Biochemist: The target is the putative metal-dependent hydrolase BH0277 from Halalkalibacterium halodurans.

Target sequence: MDNRYPIGQFNCPSEVQEKDIQMWIKEITTLPSRLHALTVSLDELELTKTYRENSWNVRQLIHHISDSHLNGYMRMKLALTEDNPVVKTYEESEWAKLIDYELPIRVSLQLLESLHERWTYLLKNLTATQLQRTYQYPDGSIMRIEQSIALYAWHGNHHLAHIQQALIRTK

Starting minibinder: QDFEERFDAAKIAGFNLFRTLRRALDRGEIDSPELRRLREQLREFLEAAITGKGFDKREGYADFLELLREIRRAMAEAGFRQ

Folding the sequences together gives this model.
């Protein structure tokens, strides 16, 4: 079992059906409440648990989800308002070393609730033409908004699984 | 769809029960070979439910609910107070 990818790696879809988009939007919509239900009552010892040796701990995973989804939301808005913009990537491991990762998890849980409310309101109202709009990474690889929706549905589930693994890990 | 929501709710309840049982055992509030065995059973089930590999939600759901009920009963019999 590869604990780095408990639900498998992201496979970027080449073709996207409407039913898939609706499923992914629902997964994005429900992530904050699913994360809250899993984590709201964790104590400090539990927040320091890791899902594998030398991985991020639960506190870091929660704050990382908020950082990642802030970036995802902004990239999609850039793609909706600009012609194939180049988005900035970021050093996730360096962000996780900053002092704000020591904050109570409630701060990021609350951030995610508001962020995903705005995000999914936007997503539920996109047209077929808007779903085909793109952004690109600095290496030139292209992401359509409908593919980005799939990515962030997977990303939330991916790190939720890491938290779940950390909570049941014996070592 | 409705089944997926029920399963997700049961899975969350399973994680919460696992945490409660582990804490109670670690703190010495309760202890028995049965409870230690049930903790490992629940851990294994939750691990399989996380990855989905070799795991059929519909076939496993009733067994999962029974395991949760068995754990709650065994904890109460051992003197656990919520």
């Amino acid at each position: 079992m590869d604990n780095r990818y408990p639900i498998g790696q992201f496979n970027c879809p080449s073709e996207v059906q409407e039913k898939d988009i609706q499923m992914w939007i629902k997964e994005i919509t429900t992530l904050p409440s699913r994360l809250h239900a899993l984590t709201v009552s964790l104590d400090e010892l539990e927040l320091t648990k890791t899902y594998r040796e030398n991985s991020w701990n639960v506190r870091q995973l929660i704050h990382h989800i908020s950082d990642s989804h802030l970036n995802g939301y902004m990239r999609m808005k850039l793609a909706l308002t600009e012609d194939n913009p180049v988005v900035k990537t970021y050093e996730e491991s360096e962000w996780a070393k900053l002092i704000d990762y020591e904050l109570p998890i409630r701060v990021s849980l609350q951030l995610l609730e508001s962020l995903h409310e705005r995000w999914t309101y936007l997503l539920k109202n996109l047209t077929a033409t808007q779903l085909q709009r793109t952004y690109q990474y600095p290496d030139g690889s292209i992401m359509r908004i409908e593919q980005s929706i799939a990515l962030y549905a997977w990303h939330g589930n991916h790190h939720l699984a890491h938290i779940q693994q950390a909570l049941i890990r014996t070592k | 769809q409705d089944f997926e929501e029920r399963f997700d709710a049961a899975k969350i309840a399973g994680f919460n029960l696992f945490r409660t049982l582990r804490r109670a055992l670690d703190r010495g509030e309760i202890d028995s070979p049965e409870l230690r065995r049930l903790r490992e059973q629940l851990r294994e089930f939750l691990e399989a439910a996380i990855t989905g590999k070799g795991f059929d939600k519909r076939e496993g759901y009733a067994d999962f609910l029974e395991l949760l009920r068995e754990i709650r009963r065994a904890m109460a019999e051992a003197g656990f107070r919520q």

All structures and binding outcomes here are computed predictions, not measurements.

What happens with the binder mutations K11L, I12A, G14A and R22S?

Structural biologist: This mutant comes out behind in the prediction. All four sit on helix 1. Serine loses R22's salt bridge to target E46 and its hydrogen bond to the L167 backbone, while the smaller A12 meets target A37 instead of L38.

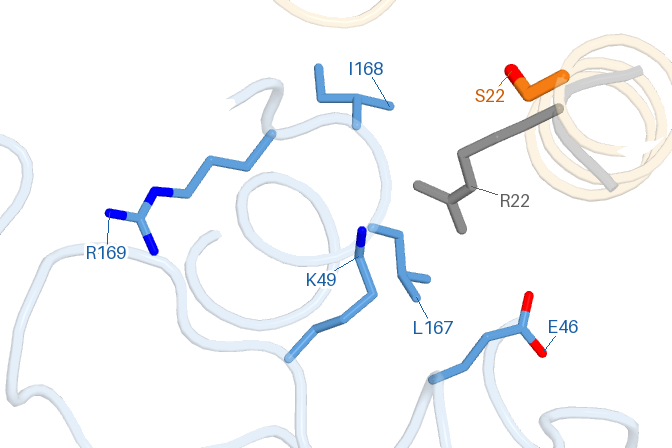
R22S near target E46, K49 and L167, with the old side chain gray, the new one orange and target residues blue. Throughout, dashed lines are the polar contacts of just the one model drawn; the text counts only contacts that most of the models share.

Biochemist: Back on the starting design, what about K11Y, E47M and I50Y?

Structural biologist: They are predicted to impair binding. Y11 hydrogen-bonds to target Q164, and Y50 on helix 2 reaches target I168, which M47 only grazes. However, binder R22 loses its salt bridge to E46, perhaps outweighing those gains.

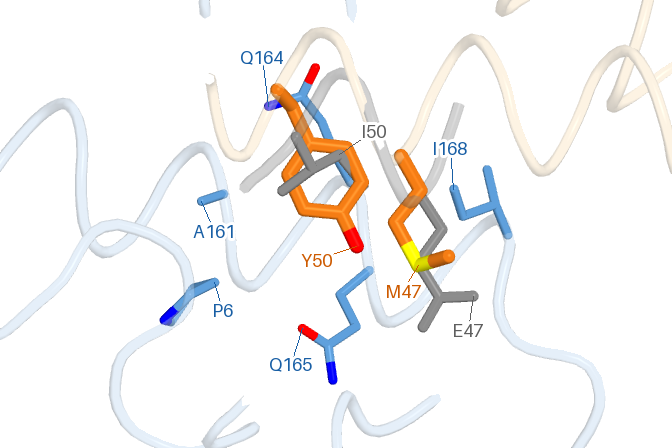
I50Y and E47M beside target A161, Q164, Q165 and I168.

Biochemist: And K11Q, R23Y, R43Y and I50E?

Structural biologist: That combination is predicted to be severely damaging, and no reliable binding pose emerges. Plausibly, tyrosine cannot replace R23's salt bridges to target D43 and E46, and glutamate puts a charge where I50 lay against target A161.

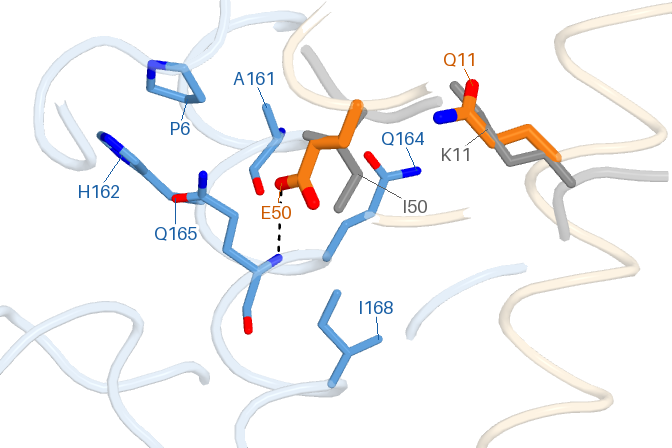
I50E and K11Q with target A161, Q164 and Q165.

Biochemist: How do I12W, R22I and R43L fare?

Structural biologist: They underperform badly in silico. W12 adds contact with target R34 and L43 still meets target I168, but I22 loses the arginine's polar contacts. Binder F15 also leaves target L38, possibly crowded by the tryptophan.

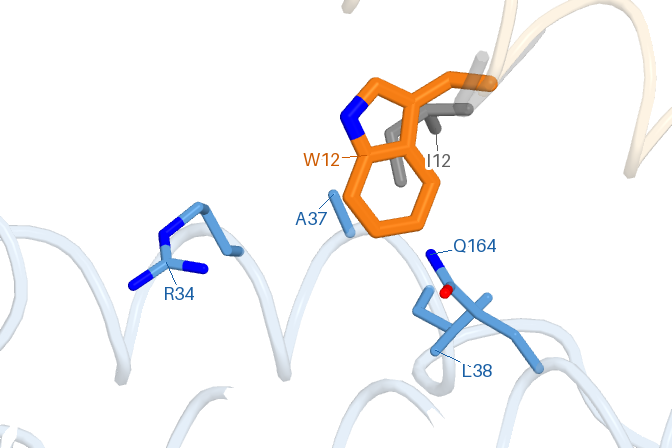
I12W beside target R34, A37 and L38.

Biochemist: What about K11T, F15H and R22W?

Structural biologist: They are predicted to be tolerated, without a gain, so the starting sequence remains the working design. H15 keeps target L38 and Q164 but loses I168, and W22 trades polar contacts for packing against target K171. New salt bridges elsewhere, including binder D2 to target K26, may compensate.

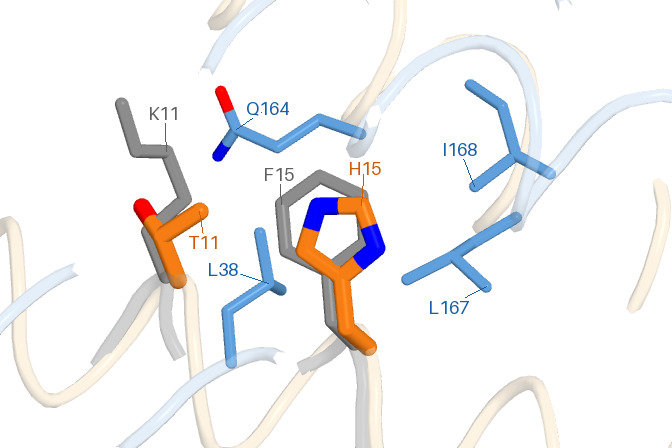
F15H and K11T near target L38, Q164 and I168.

Biochemist: And R23K, I30V and K53Q?

Structural biologist: This mutant comes out ahead in the prediction and becomes the working design. K23 preserves the salt bridges to target D43 and E46 and also lies against E46, so lysine may fit this acidic patch better. In the loops, V30 makes no lasting contact and Q53 eases away from target M1. No single mutation can take the credit.

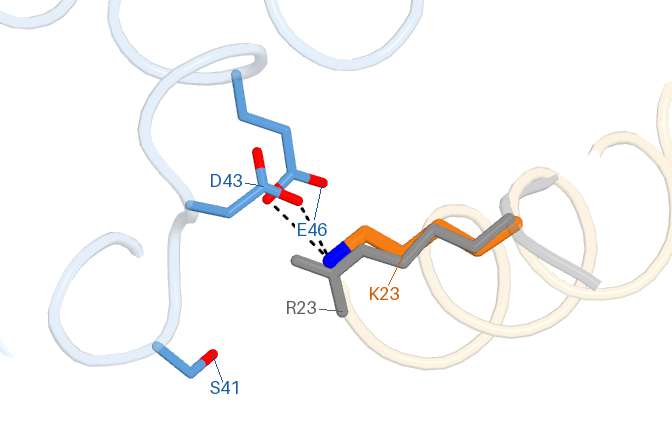
R23K beside target S41, D43 and E46.

Biochemist: From there, what do E5W, F18V, R19Y and T51P do?

Structural biologist: They are predicted to impair binding greatly. W5 loses the salt bridge to target K26, V18 no longer reaches target I168, and Y19 lacks the charge to pair with target E46. The binder shifts, and its K23 loses both salt bridges. Proline may also strain helix 2.

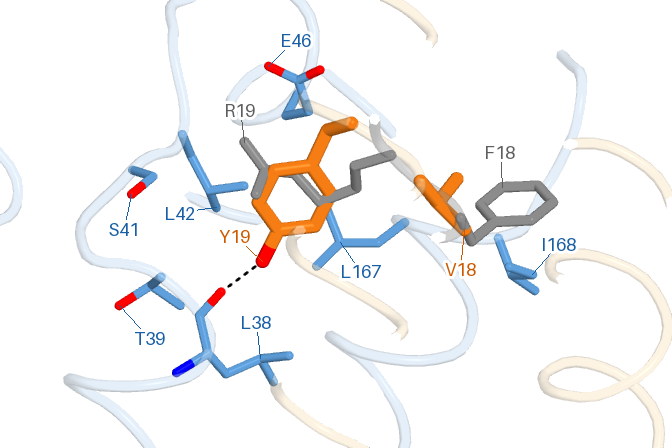
R19Y and F18V with target L38, L42, E46 and I168.

Biochemist: What about I12A, K23R and R72E?

Structural biologist: The mutant falls far behind in the prediction, with no dependable pose. Alanine removes most of a side chain that covered target A37 and L38, a plausible cause. R23 was compatible with the starting pose, and position 72 on helix 3 had no stable target contact.

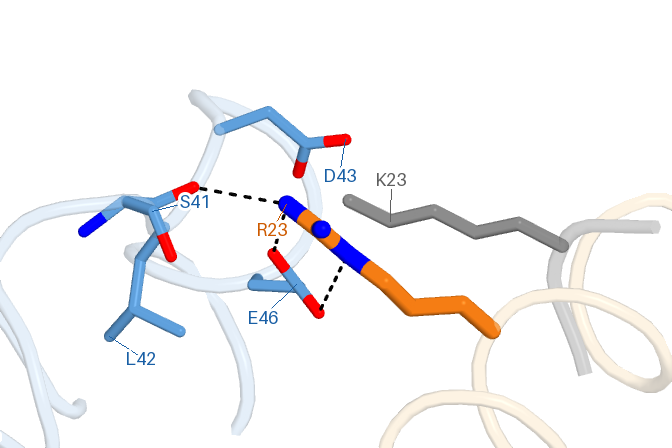
K23R with target S41, D43 and E46.

Biochemist: And I12S, F15W, R43F and T51E?

Structural biologist: These are predicted to be very damaging, and the binder again cannot be placed with confidence. The old side chains rested on target A37, L38, I168 and P6, nonpolar surfaces that probably suit serine and glutamate poorly.

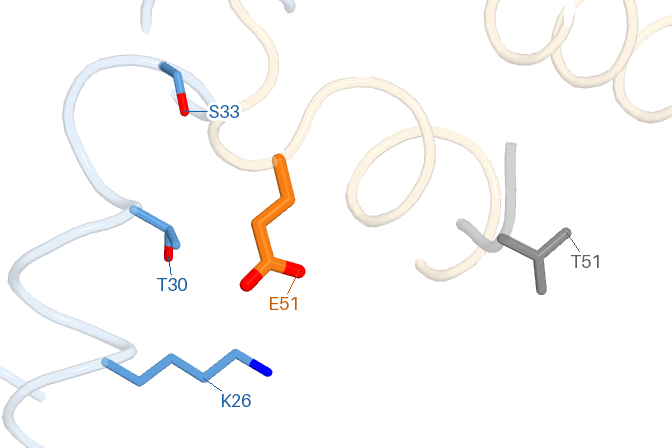
T51E, with the old binder laid onto the new pose, near target K26, T30 and S33.

Biochemist: How about R22L, R43S and T51W?

Structural biologist: This mutant underperforms by a wide margin in silico. W51 spreads over target M1, D2, N3 and P6, but L22 loses the hydrogen bond to the target's L167 backbone, and S43 hardly reaches I168. The added surface apparently cannot cover those losses.

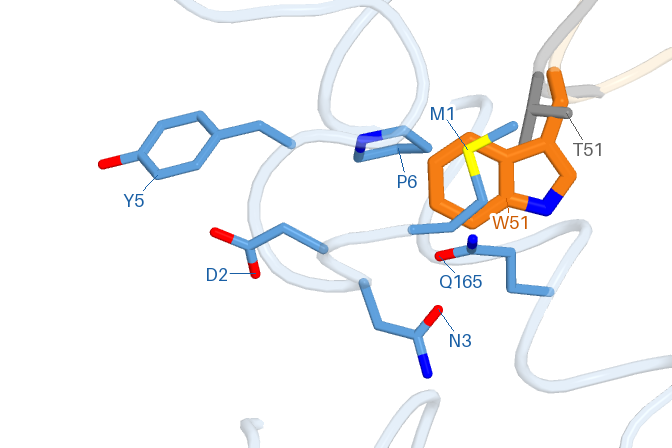
T51W beside target M1, D2, N3 and P6.

Biochemist: What do R22Y, E47I and Q53N give?

Structural biologist: They come out behind in the prediction. Y22 rests on target T170, and I47 meets target M1 as N53 lets go of it. Losing R22's hydrogen bond to the target backbone may matter, as may binder T51 leaving target P6.

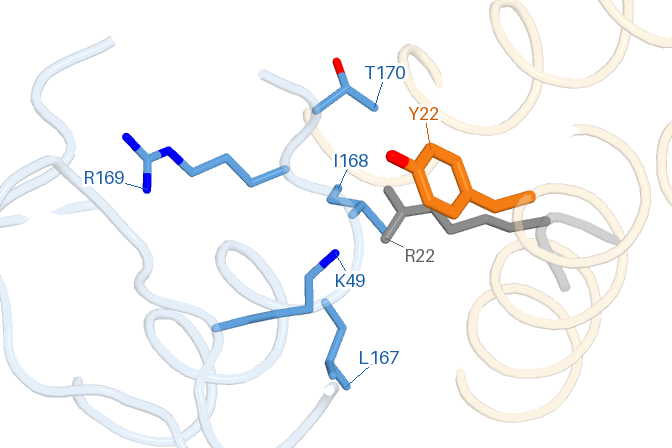
R22Y near target K49, L167 and T170.

Biochemist: And K11N, R19S and R43V?

Structural biologist: They are predicted to be slightly advantageous and enter the working design. S19 reduces arginine's network with target S41, L42 and E46 to a hydrogen bond with E46, while N11 and V43 only brush the target. Binder F15 gains target L167 and binder E47 gains I168, but R22 loses its bond to the L167 backbone. The contacts don't clearly explain the gain.

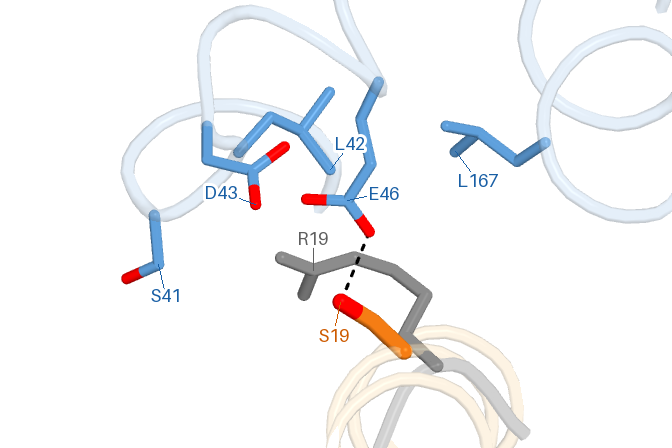
R19S beside target S41, L42 and E46.

Biochemist: What about E4P, S19R and D26E?

Structural biologist: Together they are predicted to impair binding. R19 recovers its network, yet binder E5 loses target K26 and binder L46 loses target I168. Neither P4 nor E26 engages the target, though proline may disturb the start of helix 1.

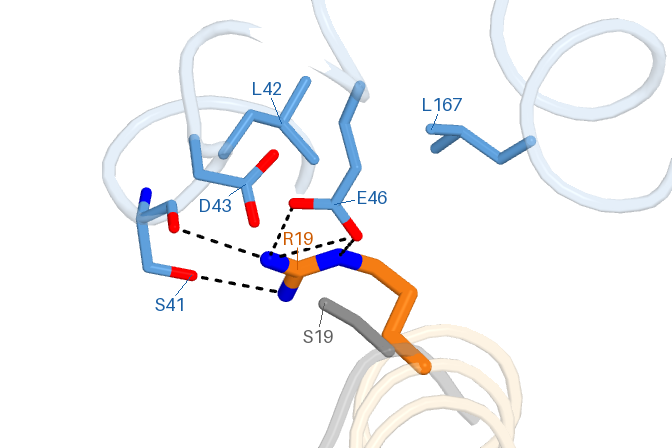
S19R beside target S41, L42 and E46.

Biochemist: And F15V, R39K, E40D and G60R?

Structural biologist: This mutant comes out level in the prediction, so the working design stands. V15 reaches the same target residues as phenylalanine, L38, Q164, L167 and I168, suggesting that the ring is dispensable. The other three make no lasting target contact.

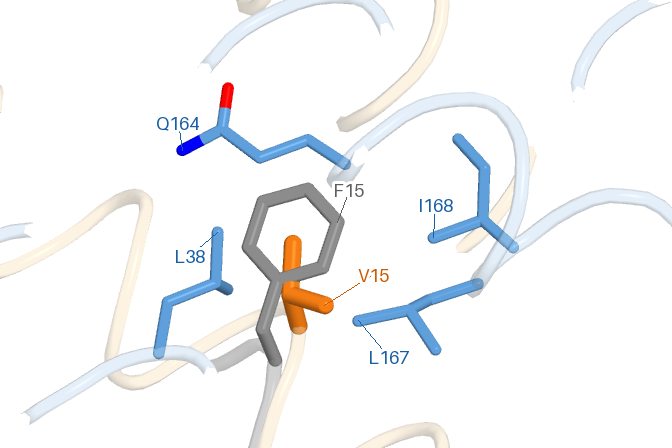
F15V among target L38, Q164, L167 and I168.

Biochemist: How do N11L, F15V, S19R and R39K fare?

Structural biologist: They outperform the working design in silico and are kept. L11 packs against target Q164, which asparagine only skimmed, and V15 holds the hydrophobic patch. R19 regains its hydrogen bonds to target S41 and salt bridge to E46, and also touches L167. K39 stays off the interface, while binder I12, V43 and T51 settle against target L38, I168 and P6, respectively. F15V and S19R each appeared earlier without a gain, so L11 or the combination may be responsible.

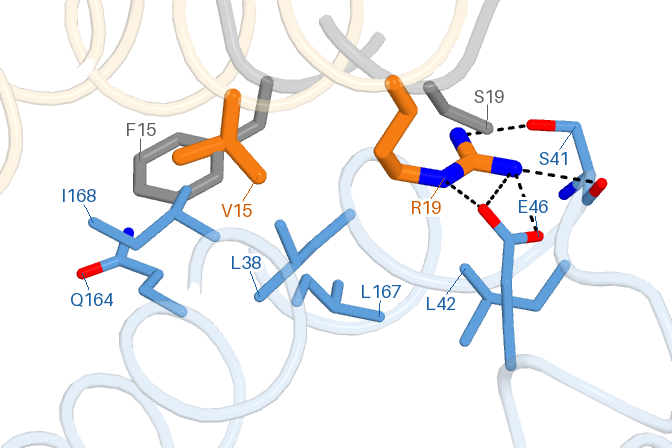
F15V and S19R with target L38, S41, E46 and L167.

Biochemist: What about V43H, E59A and E66A?

Structural biologist: They are predicted to be tolerated, with little change, and are not kept. H43 retains target I168, hydrogen-bonds to its backbone and reaches T170, to no evident benefit. The two alanines on helix 3 don't engage the target.

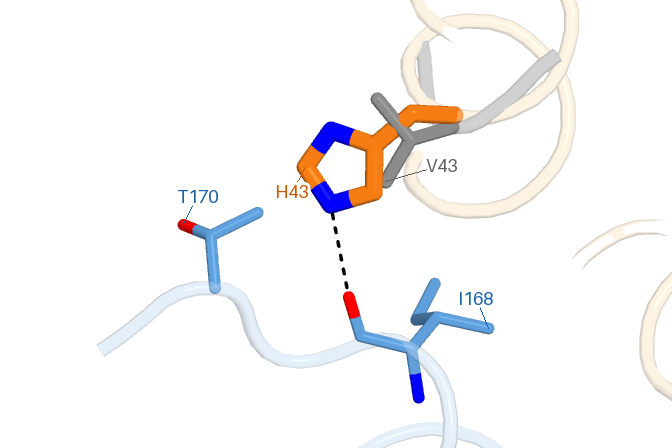
V43H beside target I168 and T170.

Biochemist: Which design is best overall?

Structural biologist: The one carrying K11L, F15V, R23K, I30V, R39K, R43V and K53Q. It comes out far ahead of the start in the prediction, with a confidently modelled interface.

Final sequence: QDFEERFDAALIAGVNLFRTLRKALDRGEVDSPELRRLKEQLVEFLEAAITGQGFDKREGYADFLELLREIRRAMAEAGFRQ

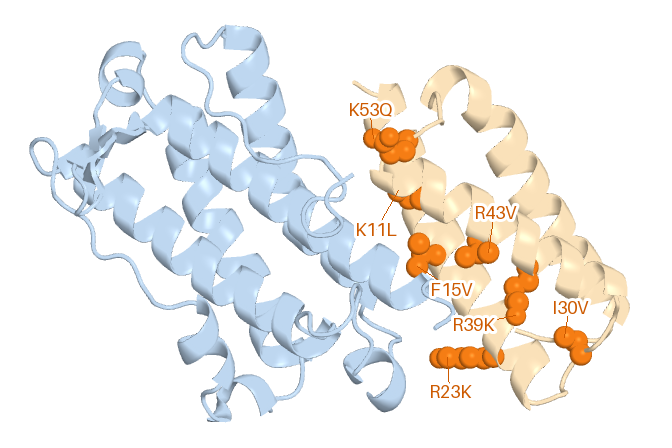
The final complex, with the target pale blue, the binder pale orange and side chains that differ from the start as orange spheres.

Biochemist: So what does this target want from a binder?

Structural biologist: The predictions favor a nonpolar face across two helices. Binder L11, I12 and V15 use moderately sized aliphatic side chains to cover target A37, L38, Q164 and L167. Binder F18, V43 and L46 surround target I168, and binder I50 meets A161, Q164 and Q165.

Around that face, they favor complementary charges: binder E5 and D8 opposite target K26 and R34, and binder R19 and K23 at the acidic patch of D43 and E46, although serine can serve at 19. Arginine at 22 offers hydrogen bonds to the target backbone, and of its replacements, only the mutant with tryptophan holds level.

The predictions discourage shrinking or greatly enlarging I12, putting charge or bulk at 50 and 51, and introducing helical prolines. Since the mutations all come in groups, these preferences remain inferences.